Researcher: The target is the bacterial hydrogenase maturation factor HypA: MAHEMSVAEAIAVTVLKSARGERAQKVETISLEIGELTFLNPEQVTFWLRELFKNSEASDAEISCKTVPAKVRCKVCDYEGPLEVKDDPLLHTTLPVFACPRCGRGGLEIVEGKDYVIRSIEILKDS

The starting nanobody, numbered sequentially along its chain, is: QVQLQESGGGLVQAGGSLRLSCTVSGRTDDIVALGWFRQAAGKGREFVAAMNIVIGRTYHTDSVKGRFTISKDSAKNTMYLQMNSLKPEDTAVYYCAHTSNVLYFGRPEIYQNWGQGTQVTVSS

Folding the sequences together gives this model.
Amino acid sequence: MAHEMSVAEAIAVTVLKSARGERAQKVETISLEIGELTFLNPEQVTFWLRELFKNSEASDAEISCKTVPAKVRCKVCDYEGPLEVKDDPLLHTTLPVFACPRCGRGGLEIVEGKDYVIRSIEILKDS
Amino acid sequence: QVQLQESGGGLVQAGGSLRLSCTVSGRTDDIVALGWFRQAAGKGREFVAAMNIVIGRTYHTDSVKGRFTISKDSAKNTMYLQMNSLKPEDTAVYYCAHTSNVLYFGRPEIYQNWGQGTQVTVSS
Repeated sequence: MAHEMSVAEAIAVTVLKSARGERAQKVETISLEIGELTFLNPEQVTFWLRELFKNSEASDAEISCKTVPAKVRCKVCDYEGPLEVKDDPLLHTTLPVFACPRCGRGGLEIVEGKDYVIRSIEILKDS
Repeated sequence: QVQLQESGGGLVQAGGSLRLSCTVSGRTDDIVALGWFRQAAGKGREFVAAMNIVIGRTYHTDSVKGRFTISKDSAKNTMYLQMNSLKPEDTAVYYCAHTSNVLYFGRPEIYQNWGQGTQVTVSS
């Protein structure tokens, strides 16, 4: 799992390269989707993005994030659905359960929610 | 496809300064970062400093932090390494390299092309 600063650096590179490839005058909005299983803090990612964008085409961009829930598929019984998450009241923690809720076997495949995605970038061009 | 050429090496006394240059040519559109590495006799290549040229962030290994400064002249496609307060331990062949990776700039494995190197010798 990448640290929020490292993730923000990768996002910032992609945004600025895309904007410069389009010869944008500035970046107006950036829409992000952050998977639940990245365990990234969206507020920290956004904080680092604002720092990295200072004095750039994206310095005034509006940044929005949407969390994408985890979705898994069982390789054994073809269950497809949410990843079961258990609260452990003794440890006050939440843990993913990698056993299929239908058949009890291991081997769940993560289908959604393990990655982050730049959904869109809106730019202003000087024309 | 990308070509890199270092210059500016030489002999200098301890406490002195040198400025290395790395001129980049060819197809540079995919470059994310430029890095400096060094190789002392009988040792492997060691990370010195890098610049993410898309976002302007710089990185230095601890032993050179505060003494070496990396910068870039975009008009000349040239990266510089200003080396101050040089020590005999800084003696090495210095290489520049480029990568399209967005992370892990201290790892030589991610760099795609390398310059031929320039010798820096610091006498005591």

Modeller: All structures and binding changes here come from a computational model that assesses predicted interfaces, not from measurement.

Researcher: What comes of aspartate in place of Gly56 in the binder's CDR2, with leucine in place of Gln112 in CDR3?

Modeller: The variant ranks better and becomes the parent, the design that further substitutions build on. Neither position keeps a stable contact with HypA before or after, so contacts do not explain the gain.

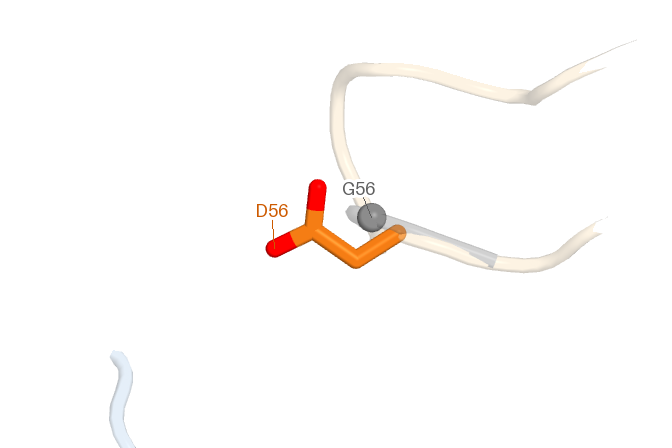
Aspartate in place of Gly56, with the old residue gray and the new orange; target residues, blue in these close-ups, are too distant to appear here. Throughout, dashed lines are the polar contacts of just the one model drawn; the text follows the consensus of the predictions, so the two can differ.

Researcher: And methionine in place of Ile31 in CDR1, with alanine in place of Ile55 in CDR2?

Modeller: That ranks far worse. The parent's Ile55 rests against target Glu9, Ala12 and Val13, while Ile31 has no consistent contact. The variant cannot be placed reliably on HypA. Alanine may be too small to cover that stretch of helix, though its effect is not isolated.

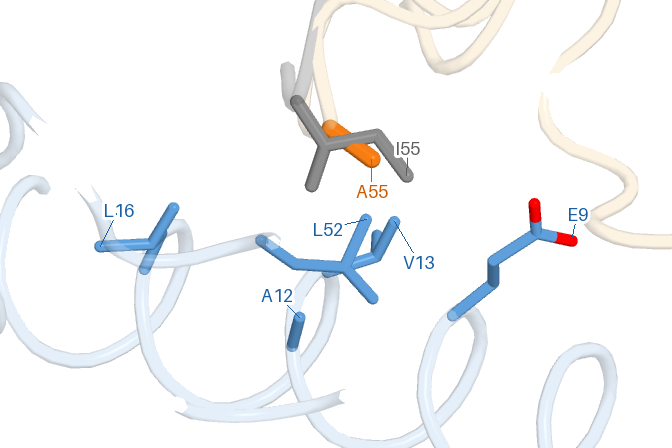
Alanine in place of Ile55, overlaid on the parent's pose, with target Glu9, Ala12, Val13, Leu16 and Leu52.

Researcher: What about methionine in place of Leu103 in CDR3?

Modeller: It ranks about the same, so the parent stays. Leucine's contact with target Ser6 disappears, while binder Asp29 gains a backbone hydrogen bond to target Lys17. The two may offset each other.

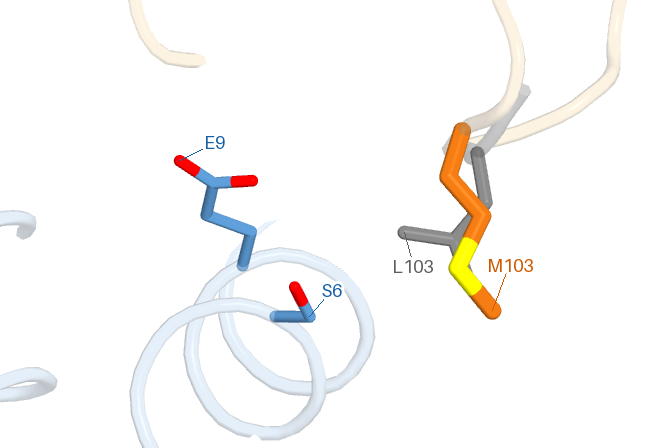
Methionine in place of Leu103, with target Ser6 and Glu9.

Researcher: How about threonine in place of Ile55, plus serine in place of Val102 in CDR3?

Modeller: This pair ranks worse. Thr55 only grazes the patch that isoleucine covers, and Ser102 keeps valine's contact with target Ala10 but loses Val13. Elsewhere, binder Asp29 and Asn52 gain hydrogen bonds and Arg57 reaches target Leu52, yet these apparently cannot replace the lost nonpolar packing.

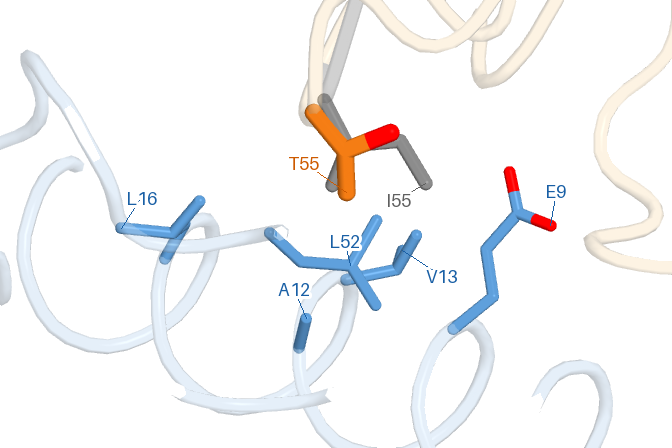
Threonine in place of Ile55, with target Glu9, Ala12, Val13, Leu16 and Leu52.

Researcher: Suppose the binder has glutamine in place of Asp29 in CDR1 and threonine in place of Tyr59 in CDR2?

Modeller: Then it ranks worse. Position 29 just brushes target Lys17 either way. Tyr59 donates a hydrogen bond to target Glu9 that the shorter threonine does not make, which is the likelier cause.

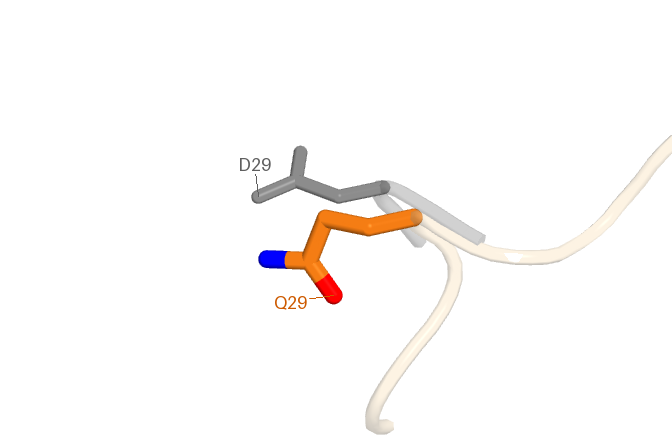
Glutamine in place of Asp29, with no target residue near enough to show.

Researcher: What does tryptophan in place of Val54 in CDR2 do?

Modeller: It ranks far worse. Valine sits against target Val13 and Lys17, and with tryptophan no dependable arrangement of the complex emerges. The large indole ring probably cannot fit where a compact side chain meets the helix.

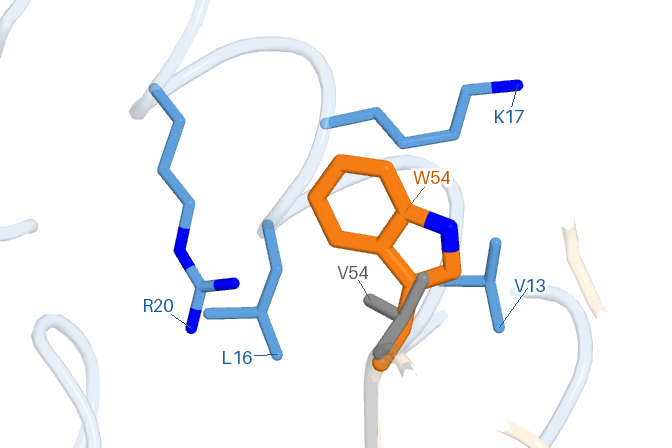
Tryptophan in place of Val54, with target Val13, Leu16, Lys17 and Arg20.

Researcher: What about phenylalanine in place of Asp29 and arginine in place of Tyr59?

Modeller: That variant ranks worse. Phe29 lies against target Lys17 and Gly21, Arg59 trades tyrosine's hydrogen bond for a salt bridge to target Glu9, and binder Asp30 pairs with target Lys17. These contacts look favorable and leave the decline unexplained.

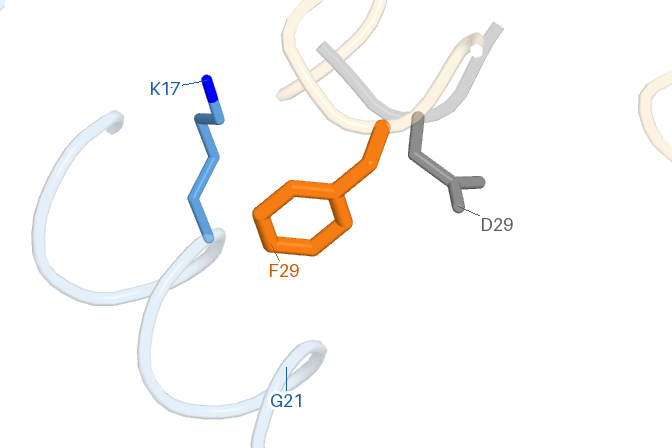
Phenylalanine in place of Asp29, with target Lys17 and Gly21.

Researcher: In CDR3, how does glutamate in place of Asn101 fare together with glycine in place of Tyr104?

Modeller: The combination ranks better, and both substitutions pass into the new parent. Neither position engages the target consistently, before or after. An effect on the loop that presents binder Val102 and Leu103 is conceivable, but the contacts offer no explanation.

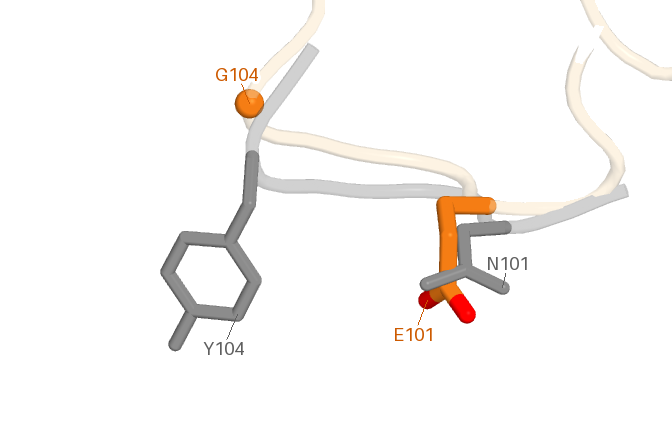
Glutamate in place of Asn101 and glycine in place of Tyr104, with no target residue near enough to show.

Researcher: And asparagine in place of Asp30 in CDR1?

Modeller: The ranking is essentially unchanged, and the parent is kept. Both side chains only skim target Lys17, which suggests that the negative charge here contributes little.

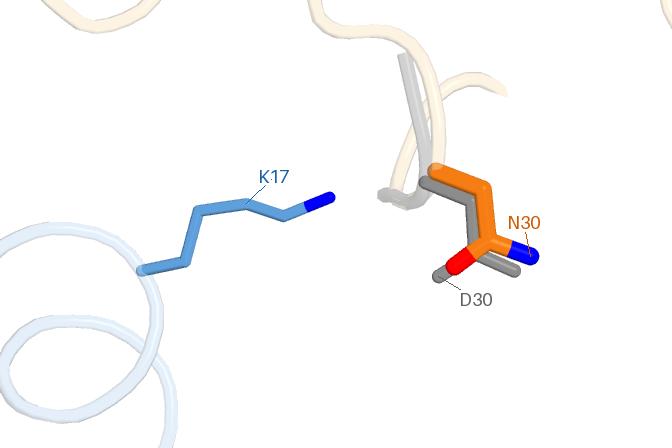
Asparagine in place of Asp30, with target Lys17.

Researcher: What happens with tyrosine in place of Arg57 and leucine in place of Tyr59, both in CDR2?

Modeller: The result ranks far worse. In the parent, Arg57 forms a salt bridge with target Glu9 and leans on target Leu52, while Tyr59 hydrogen-bonds to the same glutamate. Tyr57 instead meets target Met5, and Leu59 has no lasting contact. Binder Val102 now touches Glu9, but it cannot satisfy a carboxylate, so losing both polar partners is the probable cost.

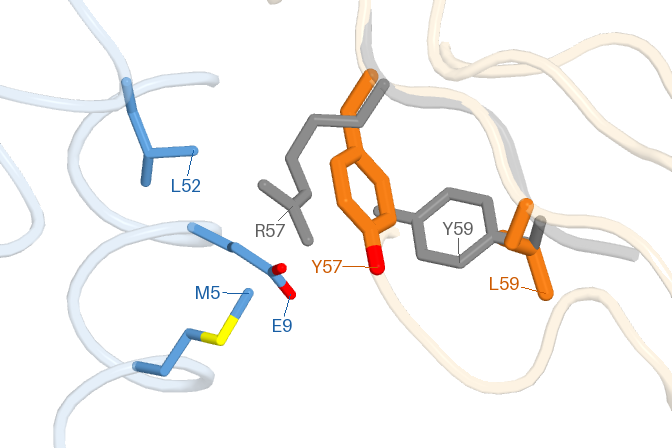
Tyrosine in place of Arg57 and leucine in place of Tyr59, with target Met5, Glu9 and Leu52.

Researcher: How about proline in place of Val32 in CDR1, with valine in place of Ile53 in CDR2?

Modeller: This one ranks far worse. The parent's Val32 presses on target Val13, and Ile53 has only a glancing contact with target Arg20. The variant's position on HypA is uncertain. Proline restricts the backbone and may distort CDR1, but the two substitutions cannot be separated.

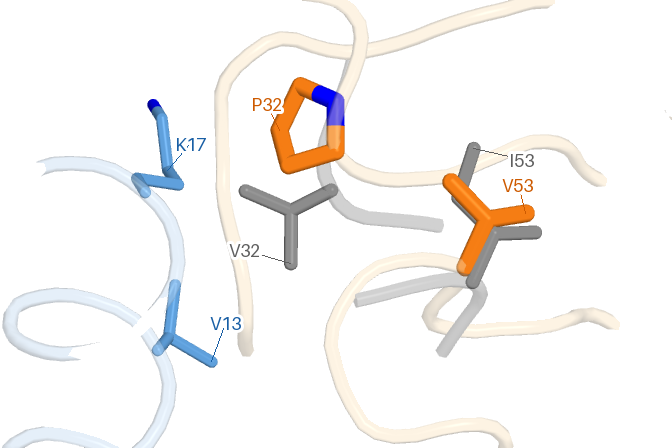
Proline in place of Val32 and valine in place of Ile53, with target Val13 and Lys17.

Researcher: And lysine in place of Ile55?

Modeller: Lysine ranks far worse. Isoleucine's fit against target Glu9, Ala12 and Val13 gives way to a complex that cannot be modelled with confidence. A long, charged side chain likely suits this mostly nonpolar patch poorly. Here the effect is isolated, and it agrees with the alanine and threonine variants in pointing to a need for hydrophobic bulk.

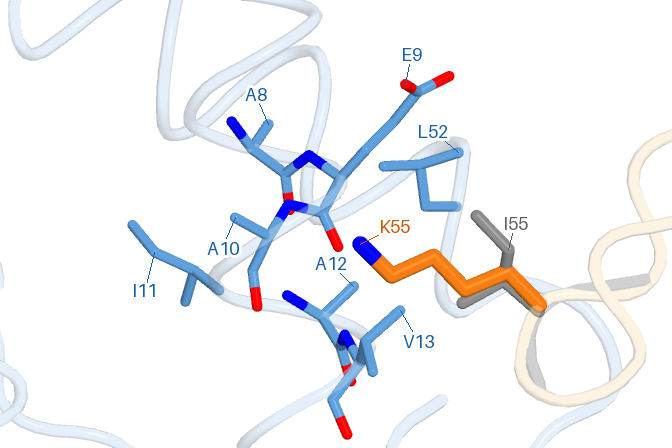
Lysine in place of Ile55, overlaid on the parent's pose, with target Ala8 through Val13 and Leu52.

Researcher: What does histidine in place of Leu103 do?

Modeller: It ranks better and becomes the parent. Leucine simply rests on target Ser6. Histidine keeps that contact and adds hydrogen bonds to the Ser6 backbone and to target Glu9, while binder Val102 gains packing against Glu9. The ring nitrogens seem to use polar groups that neither leucine nor methionine can engage.

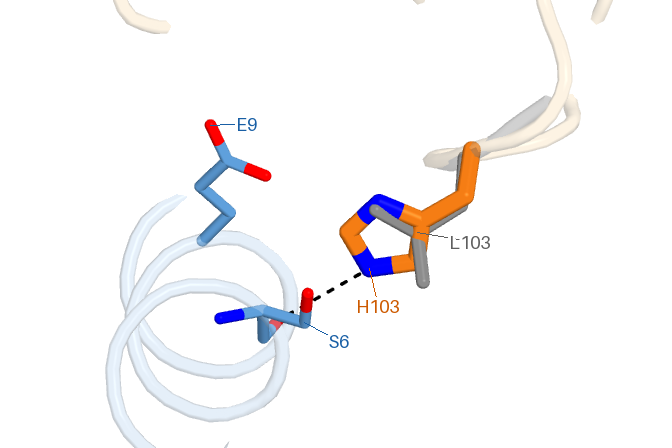
Histidine in place of Leu103, with target Ser6 and Glu9.

Researcher: Suppose CDR2 has glutamine in place of Asn52 and histidine in place of Arg57?

Modeller: The variant ranks far worse. Binder Asn52 only grazes target Val13, whereas Arg57 lies along target Met5, Glu9 and Leu52 and pairs with Glu9's charge. No trustworthy pose remains after the change. Histidine is shorter and mostly neutral, so it probably cannot keep the salt bridge, though glutamine may also do harm.

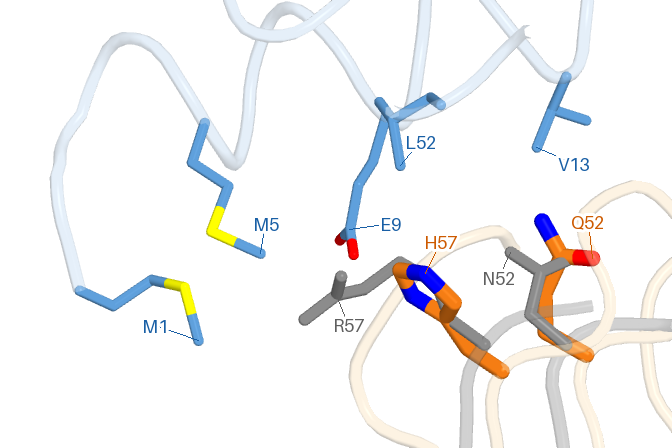
Histidine in place of Arg57 and glutamine in place of Asn52, with target Met1, Met5, Glu9, Val13 and Leu52.

Researcher: What about isoleucine in place of Asn52?

Modeller: That ranks far worse. Isoleucine touches target Val13 as lightly as asparagine does, but binder Ile55 loses its own packing on Val13. Asn52 may therefore help hold CDR2 in shape, despite having little direct contact.

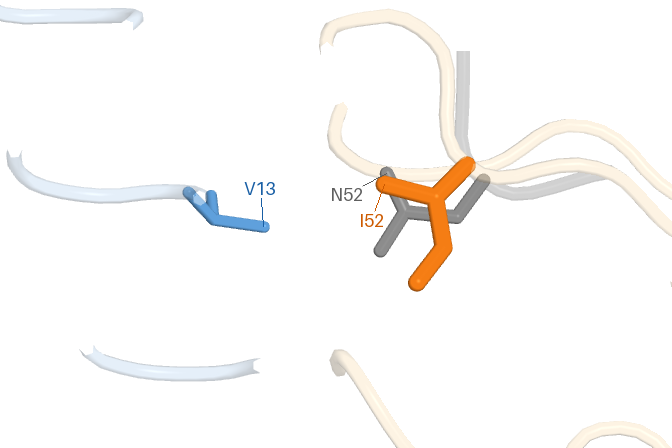
Isoleucine in place of Asn52, with target Val13.

Researcher: How does glutamate in place of Val32 fare?

Modeller: It ranks far worse than the parent. Glutamate retains valine's contact with target Val13 and adds a salt bridge to target Lys17. However, binder His103 loses both hydrogen bonds and Val102 comes away from target Glu9. The new charge pair may shift the nanobody at the expense of CDR3.

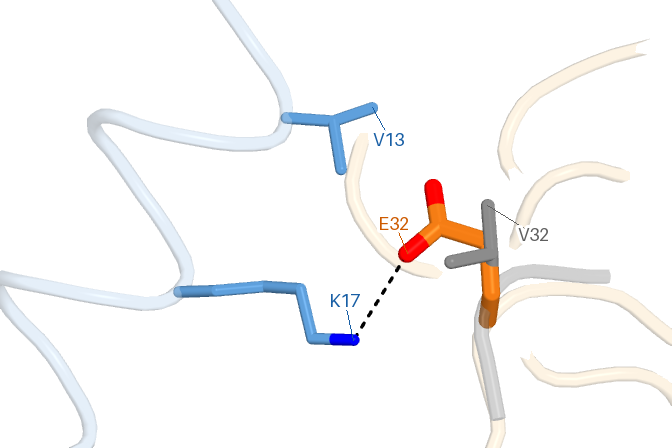
Glutamate in place of Val32, with target Val13 and Lys17.

Researcher: And phenylalanine in place of Ile31, with leucine in place of Asn52?

Modeller: Together they rank far worse. Two marginal contacts become firmer: Phe31 makes a backbone hydrogen bond to target Lys17, and binder Leu52 settles on target Val13. Binder Ile55 also reaches the target's own Leu52, while Val102 loses target Glu9. That hardly explains so large a drop, but every variant replacing Asn52 fares similarly, consistent with a structural role.

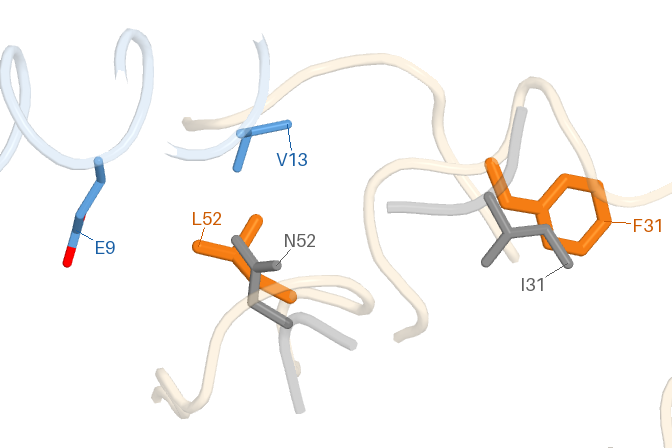
Leucine in place of Asn52 and phenylalanine in place of Ile31, with target Glu9 and Val13.

Researcher: Which design is best overall?

Modeller: It is the parent carrying Asp56, Glu101, His103, Gly104 and Leu112: QVQLQESGGGLVQAGGSLRLSCTVSGRTDDIVALGWFRQAAGKGREFVAAMNIVIDRTYHTDSVKGRFTISKDSAKNTMYLQMNSLKPEDTAVYYCAHTSEVHGFGRPEIYLNWGQGTQVTVSS

It ranks far better than the starting nanobody, and its predicted interface is moderately confident.

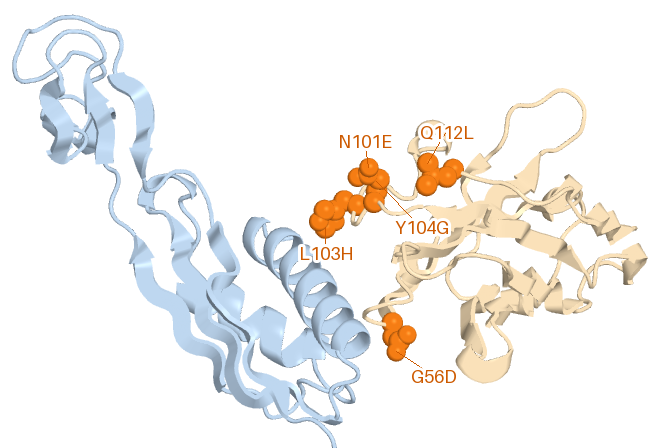
The final complex, with HypA pale blue, the nanobody pale orange and the side chains that differ from the start as orange spheres.

Researcher: What does this target want from a binder?

Modeller: The predictions favor branched hydrophobic side chains around target Val13, supplied by binder Val32, Val54, Ile55 and Val102. Val54 also meets target Leu16 and Lys17 and makes a backbone hydrogen bond to target Arg20. Beside that patch, they favor polar partners for target Glu9: a salt bridge from binder Arg57 and hydrogen bonds from Tyr59 and His103, with the histidine also bonding to the backbone of target Ser6.

They also favor keeping binder Asn52, and avoiding a large ring at position 54, a charge at 32 or 55, and probably smaller side chains at 55. Extra contacts with target Lys17 bring no evident benefit in these variants, and are not expected to repay any loss around Glu9 and Val13.